# Antibody Fv design against a putative Se/S carrier protein-like domain

A helix-borne phenylalanine, with a tyrosine, a valine and two lysines nearby, marks this site on the putative Se/S carrier protein-like domain-containing protein from Bacillota. Neighbouring strands and loops add leucines, prolines and two glutamates. Nothing here rests on binding measurements: every structure and outcome is predicted.

Target sequence: MLSCVITFPSVYHAFRAKKILRENGILAELIPVPRELSASCEGLAAQVAEHEVDRAVEVLGAKGIAMLQKGVKLIQAY

Starting Fv: VH: DVKLQESGGGLVQPGGSLKLSCAASGFTFSKYEMSWVRQTPEKRLEWVAYIASDGGETYYPDTVKGRFTISRDNAKNTLYLQMNSLKEDTAMYYCARFNFISISSYGKDVWGAGTTVTVSS VL: DIQMTQSPSSLSASLGGKVTITCKASQDLYRVVAWYQHKPGKGPRLLIHYADRLEPGIPSRFSGSGSGRDYSFSISNLEPEDIATYYCLQFGEEATFGGGTKLEIK

Structure prediction before any mutation:
């Protein structure tokens, strides 16, 4: 179950992030930024499992991927 | 009147260099990321360079990486493309304020009419 | 690299008719797909973004749909001004255009 999100400055960053996470064995799905995190619903977020989010942020940071919100738990995880 | 005007195209020999310019007007240039896109003689559209609004990030496809350099001068509202080691690069080159960032931002896409680069011996 | 396969490469259709163009991506695009119109002597014109969102000023006879790897674009009630080449575009990993579809009206 993917219950946490990481948000990015751009769609490009989100796609790069998914690729990097996949290469490091971390499952991520891209979703529109949830409305509770952005009034305009701009961009994409990477949805990851709660137990992997700290590692995901560390991996992305090591690769120089800019992030805005670094692991916010979704109330209605799927 | 949002406008982009490319210039600097021309005929160049293989291995040569050329620098394209794009003058921007009618908007706050420094707030927007910019791109170069080319149309090949085969009518394929290819993105060739991206630059962030402050110039801090640039991206290129593998086909031009190491040979092309995108840059900008926000004080002059001008975008540049330095093209080196030219080879199979004949195309119409477009300057674009590309809606690259957001899924909800529309009506902000702007393109110039293009400038032609021909690489011929 | 994300590859975009656009089909068909050319179309001929009658005025007032309907055409549909498809793009298939090599991986999920999460609906981050745009459709462009390109006429000679002009820059490309954005018609649709995020798979199905019409740009301001674009007639509703243009439409888009799709999800995952499969996306479609349609023009209803074809008019002479619709003679152009049409491209899909994905913005993900790197911007990649489909191969283009040349539309002629007979």
């Amino acid at each position: 179950m993917l219950s946490c999100v990481i948000t990015f400055p751009s769609v490009y960053h989100a796609f790069r992030a998914k690729k990097i996470l996949r290469e490091n064995g971390i499952l991520a799905e891209l979703i529109p930024v949830p409305r509770e995190l952005s009034a305009s619903c701009e961009g994409l977020a990477a949805q990851v499992a709660e137990h992997e989010v700290d590692r995901a942020v560390e991996v992305l940071g090591a690769k120089g991927i800019a992030m805005l919100q670094k692991g916010v738990k979704l109330i209605q995880a799927y | 009147d949002v406008k982009l005007q490319e210039s600097g195209g021309g005929l160049v020999q293989p291995g040569g260099s050329l620098k394209l310019s794009c003058a921007a007007s009618g908007f706050t240039f420094s707030k927007y990321e910019m791109s170069w896109v080319r149309q090949t003689p085969e009518k394929r559209l290819e993105w060739v360079a991206y630059i962030a609004s402050d110039g801090g990030e640039t991206y290129y496809p593998d086909t031009v990486k190491g040979r092309f350099t995108i840059s900008r001068d926000n004080a002059k509202n001008t975008l540049y493309l330095q093209m080196n080691s030219l080879k199979e690069d004949t195309a119409m080159y477009y300057c674009a304020r590309f809606n690259f960032i957001s899924i909800s931002s529309y009506g902000k896409d702007v393109w110039g009419a293009g400038t032609t680069v021909t690489v011929s011996s | 690299d994300i590859q975009m396969t656009q089909s068909p490469s050319s179309l001929s259709a009658s005025l007032g008719g309907k055409v549909t163009i498809t793009c298939k991506a090599s991986q999920d695009l999460y609906r981050v797909v745009a459709w462009y119109q390109h006429k000679p002597g002009k820059g490309p014109r954005l018609l649709i973004h995020y798979a199905d969102r019409l740009e301001p000023g674009i007639p509703s006879r243009f439409s888009g749909s799709g999800s995952g790897r499969d996306y479609s674009f349609s023009i209803s009630n074809l008019e002479p001004e619709d003679i152009a080449t049409y491209y899909c575009l994905q913005f993900g990993e790197e911007a990649t255009f489909g191969g283009g579809t040349k539309l002629e009206i007979k």

Numbering is sequential along each chain, with no antibody scheme applied. At the start, light-chain Tyr30 and Val32 lie against target Phe15, and light-chain Glu93 pairs with target Lys19. Heavy-chain Tyr59 and Phe100 meet target Tyr12, while heavy-chain residues 101 to 103 reach target Ser10, Val11, Glu42 and Gly43. Each candidate is made from, and compared with, the baseline, meaning the best design so far.

Candidate 1. Heavy-chain p.Ser102Tyr enlarges a CDR-H3 serine that rests against target Glu42. The prediction: a worse binder. The model cannot place the complex reliably, so the idea that the ring is too bulky for this spot remains an inference.

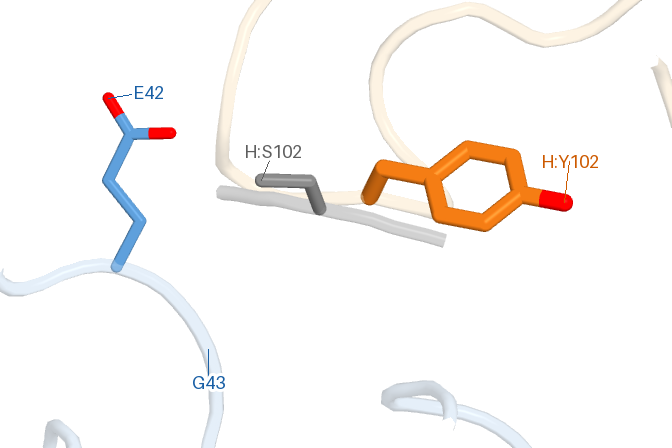
Heavy-chain p.Ser102Tyr beside target Glu42 and Gly43, with the old side chain gray, the new one orange and target residues blue. These views use one predicted model apiece and draw its polar contacts as dashes; a bond that most other predictions lack is treated as absent in the text.

Candidate 2. Light-chain p.Gly92Glu adds an acidic side chain in CDR-L3, where glycine only grazes target Tyr12 and Phe15. What it does to predicted binding is weaken it. No dependable pose emerges; the added volume, the charge or the loss of glycine's flexibility could be responsible.

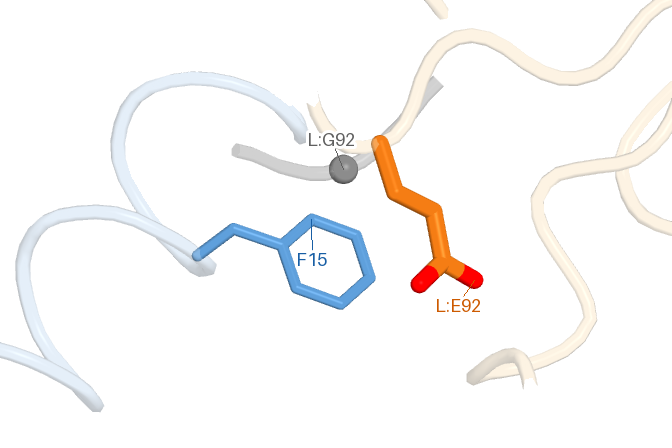
Light-chain p.Gly92Glu beside target Phe15.

Candidate 3. Light-chain p.Gly92Trp puts an indole at the same glycine, next to target Tyr12 and Phe15. It makes predicted binding much weaker. The pose is again uncertain, but poor results with both an acid and an aromatic suggest a limit on space or backbone shape.

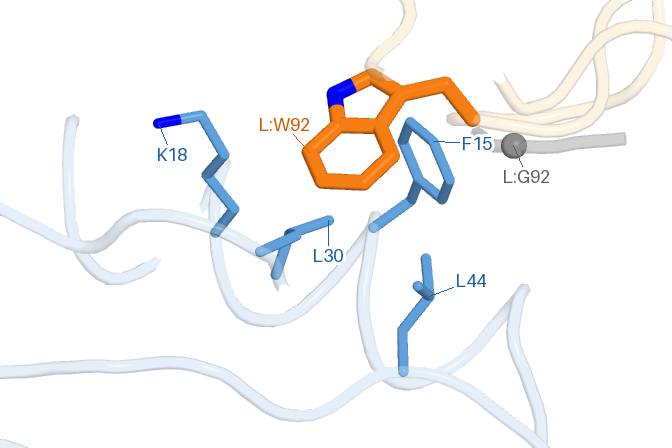
Light-chain p.Gly92Trp laid onto the baseline pose, with target Phe15, Lys18, Leu30 and Leu44.

Candidate 4. Light-chain p.Tyr30Leu replaces a CDR-L1 tyrosine that lies against target Phe15, Lys18 and Leu30 and hydrogen-bonds to target Lys18 and Glu29. The computed result: a worse binder. Its contacts cannot be assigned reliably. Leucine has neither a flat ring nor a hydroxyl, so it probably gives up both packing and hydrogen bonds.

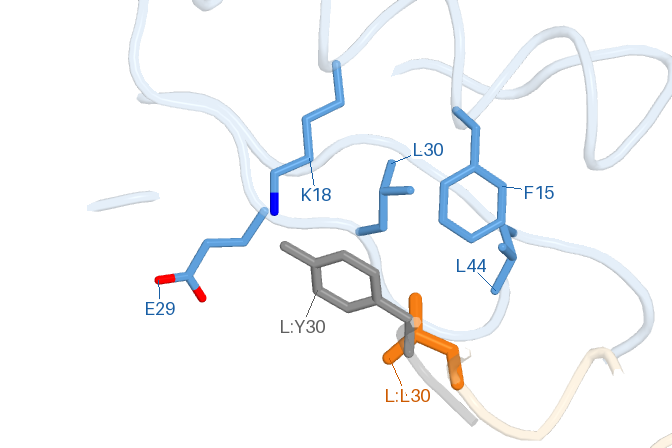
Light-chain p.Tyr30Leu among target Phe15, Lys18, Glu29, Leu30 and Leu44.

Candidate 5. Light-chain p.Phe91Trp enlarges a CDR-L3 ring that has no consistent contact with the target. Its effect on modelled binding is to strengthen it, and this becomes the baseline. Trp91 only brushes target Val11, but heavy-chain Ile103 gains a backbone-to-backbone hydrogen bond with target Glu42 and packing against target Leu44. Light-chain Val32 leaves that leucine, and light-chain Asp28 comes near target Glu29. The benefit seems indirect, perhaps a reseating of CDR-H3 by the larger ring.

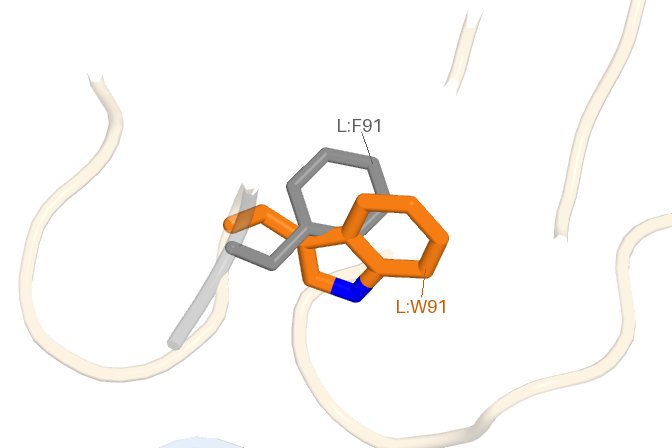
Light-chain p.Phe91Trp, with no target residue close enough to draw.

Candidate 6. Heavy-chain p.Ser102Tyr returns on the new baseline, where the serine still touches target Glu42. It makes predicted binding much weaker. The tyrosine finds no lasting partner, and heavy-chain Ile103 loses both of its new contacts. Light-chain Val32 regains target Leu44 and light-chain Arg53 forms a salt bridge with target Glu42, apparently without compensating. A bulky residue here probably displaces CDR-H3.

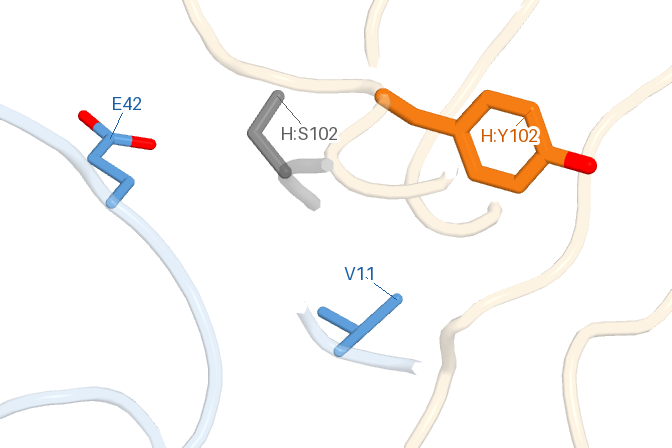
Heavy-chain p.Ser102Tyr with target Val11 and Glu42.

Candidate 7. Light-chain p.Glu93Met removes the charge from a CDR-L3 residue that touches target Phe15 and forms a salt bridge with target Lys19. The prediction: a far worse binder. Methionine lies against both but cannot form the ion pair. Heavy-chain Ile103 also loses its backbone bond to target Glu42, light-chain Ile2 leaves target Phe15, and light-chain Asp28 moves away from target Glu29. The cost may reflect this wider shift as much as the missing salt bridge.

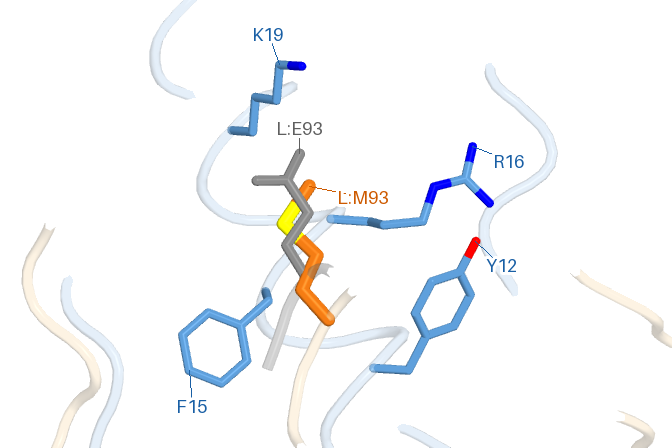
Light-chain p.Glu93Met with target Tyr12, Phe15, Arg16 and Lys19.

Candidate 8. Light-chain p.Gly92Tyr places a phenol ring where glycine now skims target Val11, Tyr12 and Phe15. What it does to computed binding is weaken it greatly. No trustworthy pose results. Although an aromatic would suit these neighbours chemically, there is probably no room for one.

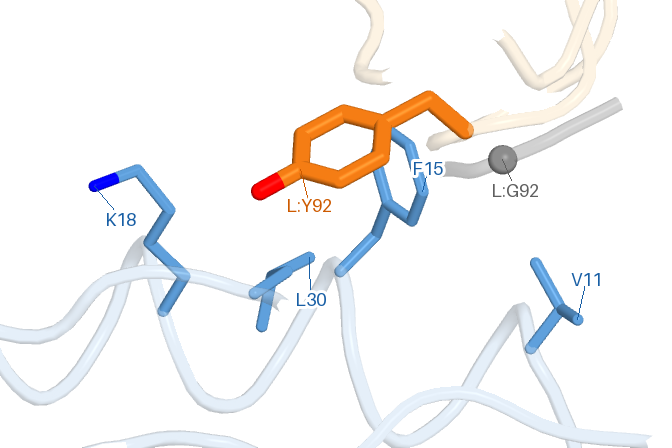
Light-chain p.Gly92Tyr laid onto the baseline pose, with target Val11, Phe15, Lys18 and Leu30.

Candidate 9. Light-chain p.Gly92Lys brings a flexible, positive side chain to the glycine beside target Val11, Tyr12 and Phe15. It makes expected binding much weaker. The complex has no settled arrangement, and with both charges faring poorly, the sign of the charge is an unlikely explanation.

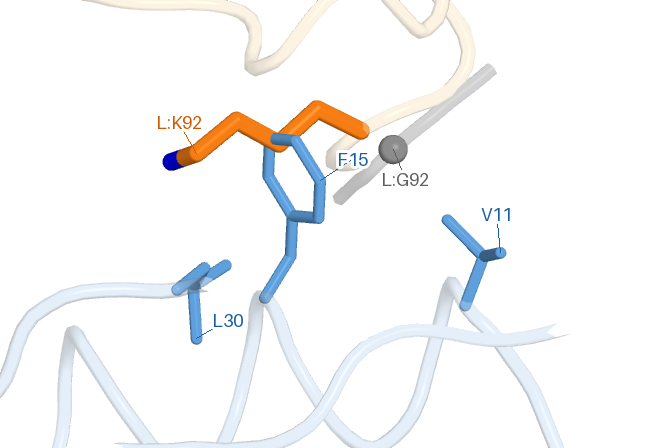
Light-chain p.Gly92Lys laid onto the baseline pose, with target Val11, Phe15 and Leu30.

Candidate 10. Light-chain p.Asp28Met neutralises a CDR-L1 acid that sits near another acid, target Glu29. The modelled result: a far worse binder, with no reliable pose. Removing a like-charge pair should relieve repulsion, so the contacts do not explain this outcome.

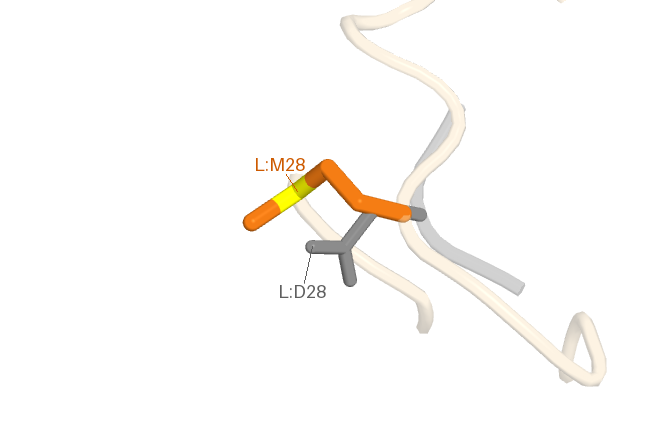
Light-chain p.Asp28Met, with no target residue close enough to draw.

Candidate 11. Heavy-chain p.Phe100Trp + light-chain p.Tyr30Leu + light-chain p.Trp91Leu changes three aromatics. Phe100 lightly touches target Ser10, Val11 and Tyr12, and Trp91 grazes the same valine. Tyr30 lies against target Phe15, Lys18 and Leu30 and hydrogen-bonds to target Glu29. Their joint effect on predicted binding is to weaken it sharply. The new contacts are uncertain. The set repeats one unfavourable mutation and removes a favourable one, but the share of each change is unknown.

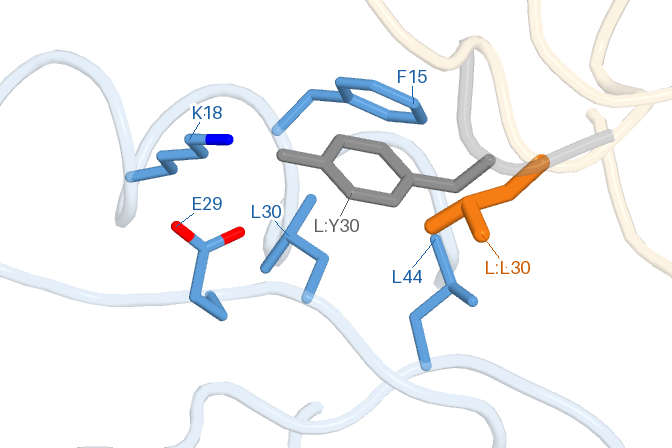
Light-chain p.Tyr30Leu, one mutation of this set, with target Phe15, Lys18, Glu29, Leu30 and Leu44.

Candidate 12. Light-chain p.Gly92Asp puts a short acid at the glycine bordering target Val11, Tyr12 and Phe15. It makes computed binding much weaker and leaves the pose unresolved. That even a short side chain is costly supports a need for glycine's small size or backbone freedom.

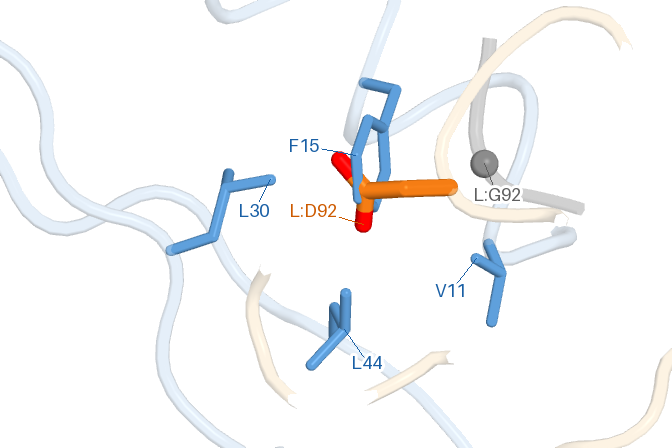
Light-chain p.Gly92Asp laid onto the baseline pose, with target Val11, Phe15, Leu30 and Leu44.

Candidate 13. Heavy-chain p.Ser102Tyr + light-chain p.Tyr50Trp + light-chain p.Trp91Met spans three loops. Ser102 rests on target Glu42, while Tyr50, in CDR-L2, just reaches target Pro32 and Trp91 just reaches target Val11. The prediction: a worse binder. Heavy-chain Tyr102 now meets target His13, light-chain Trp50 covers target Val11, Glu42 and Gly43, and light-chain Met91 grazes the valine. Light-chain Tyr30 gains target Leu44, and light-chain Arg53 pairs with target Glu42. However, CDR-H3 loses its backbone bonds to target Val11 and Glu42 and its packing on target Leu44, which probably outweighs the gains.

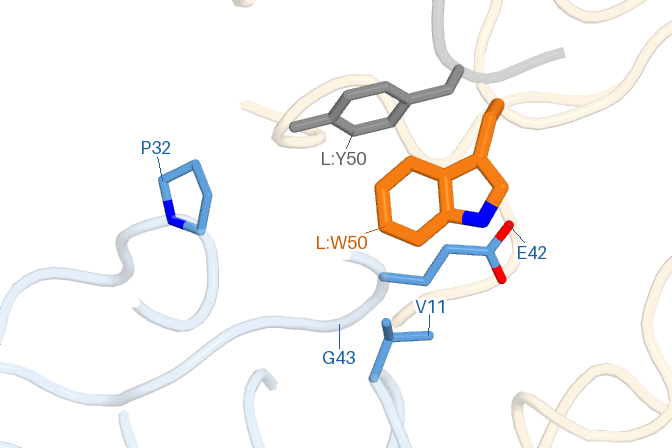
Light-chain p.Tyr50Trp with target Val11, Pro32, Glu42 and Gly43.

Candidate 14. Heavy-chain p.Ile103Tyr replaces the CDR-H3 isoleucine that nestles among target Pro32, Glu42, Gly43 and Leu44 and shares a backbone bond with that glutamate. What it does to modelled binding is weaken it greatly. Tyrosine instead lies against target Pro9 and Ser10, hydrogen-bonding to the serine's backbone, and heavy-chain Ile101 loses its backbone bond to target Val11. Light-chain Tyr30 and Arg53 gain the same contacts as in candidate 13. The ring seems to fit the isoleucine's niche poorly, pulling the loop out of register.

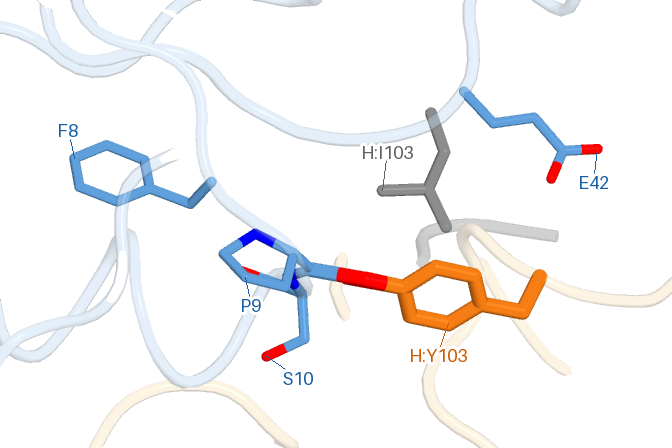
Heavy-chain p.Ile103Tyr, with the old binder laid onto the new pose, beside target Phe8, Pro9, Ser10 and Glu42.

Candidate 15. Heavy-chain p.Ile101Leu + light-chain p.Asp28Phe + light-chain p.Gly92Tyr alters, respectively, a backbone partner of target Val11, the acid near target Glu29, and the glycine skimming target Val11, Tyr12 and Phe15. The set makes predicted binding much weaker. No pose is dependable. The glycine mutation is very costly alone and could suffice, so little can be inferred about the other two.

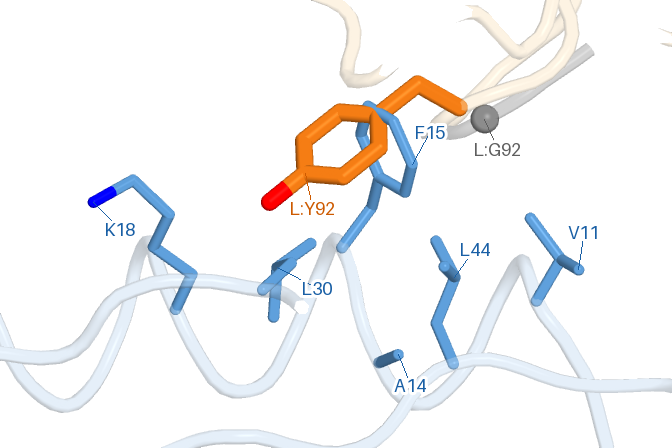
Light-chain p.Gly92Tyr laid onto the baseline pose, with target Val11, Ala14, Phe15, Lys18, Leu30 and Leu44.

Candidate 16. Heavy-chain p.Phe100Arg puts a long, positive side chain in place of a CDR-H3 ring in glancing contact with target Ser10, Val11 and Tyr12. The computed result: a better binder, which becomes the baseline. Arg100 makes a backbone-to-backbone hydrogen bond with target Val11, while light-chain Glu93 loses its salt bridge to target Lys19. Since the new bond uses main-chain atoms, arginine may help by letting the loop settle differently.

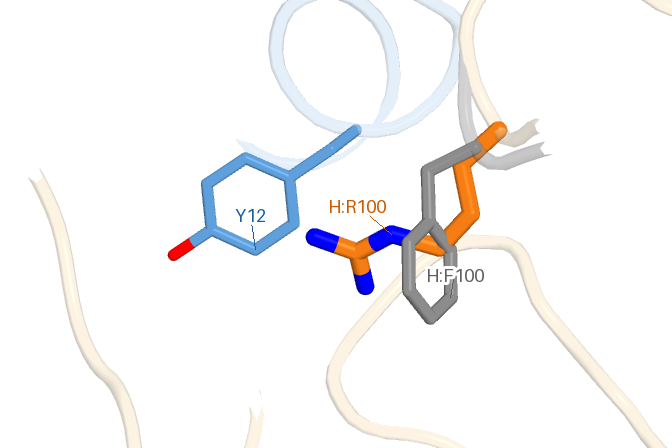
Heavy-chain p.Phe100Arg beside target Tyr12.

Candidate 17. Heavy-chain p.Tyr59Leu + heavy-chain p.Ile101Met + light-chain p.Leu29Met exchanges three largely hydrophobic residues. Tyr59, in CDR-H2, lies against target Tyr12; Ile101 now only skims target Pro9, Ser10, Val11 and Glu42; and Leu29, in CDR-L1, brushes target Phe15. Their effect on predicted binding is to strengthen it, and all three are kept. Heavy-chain Leu59 retains the tyrosine contact, and heavy-chain Met101 rests on target Ser10 and shares a backbone bond with target Val11. Light-chain Met29 and Tyr30 both gain packing against target Phe15. Flexible methionines may fit these surfaces more closely, but no single mutation can be credited.

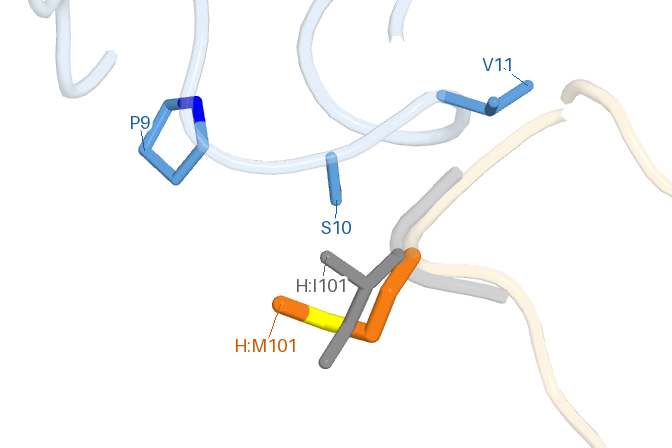
Heavy-chain p.Ile101Met with target Pro9, Ser10 and Val11.

Candidate 17 is the best design overall, carrying heavy-chain p.Tyr59Leu + p.Phe100Arg + p.Ile101Met and light-chain p.Leu29Met + p.Phe91Trp. It is predicted to bind far better than the start, with moderate confidence in the modelled interface.

Final Fv: VH: DVKLQESGGGLVQPGGSLKLSCAASGFTFSKYEMSWVRQTPEKRLEWVAYIASDGGETLYPDTVKGRFTISRDNAKNTLYLQMNSLKEDTAMYYCARFNRMSISSYGKDVWGAGTTVTVSS VL: DIQMTQSPSSLSASLGGKVTITCKASQDMYRVVAWYQHKPGKGPRLLIHYADRLEPGIPSRFSGSGSGRDYSFSISNLEPEDIATYYCLQWGEEATFGGGTKLEIK

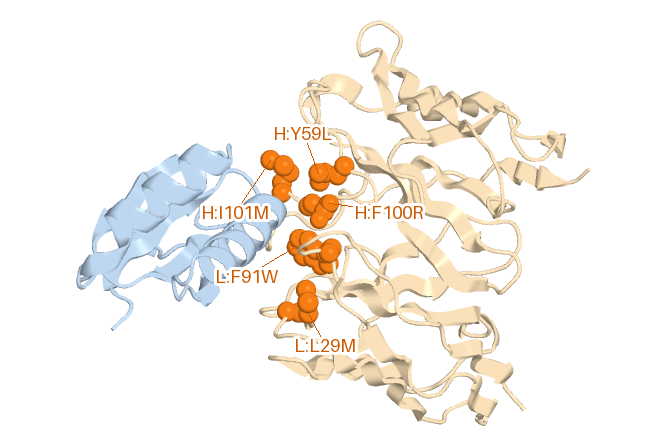
The whole final complex, with the target pale blue, the binder pale orange and side chains that differ from the start as orange spheres.

The predictions favour a binder that reaches the target's backbone with CDR-H3. Heavy-chain Arg100 and Met101, both long and flexible, bond through their main chains to target Val11. Aliphatic heavy-chain Ile103 does the same with target Glu42 while packing against target Pro32 and Leu44, flanked by small serines at 102 and 104.

They also favour hydrophobic cover for the target helix. Light-chain Met29, Tyr30 and Val32 surround target Phe15, with the tyrosine also hydrogen-bonding to target Lys18 and Glu29. The large ring of light-chain Trp91 meets target Val11, and heavy-chain Leu59 and Arg100 lie against target Tyr12.

The predictions argue against tyrosine at heavy-chain 102 or 103, leucine at light-chain 30, and methionine in place of the acids at light-chain 28 or 93, although the salt bridge to target Lys19 itself appears dispensable. Most consistently, they favour glycine at light-chain 92, where acidic, basic and aromatic replacements all weaken modelled binding.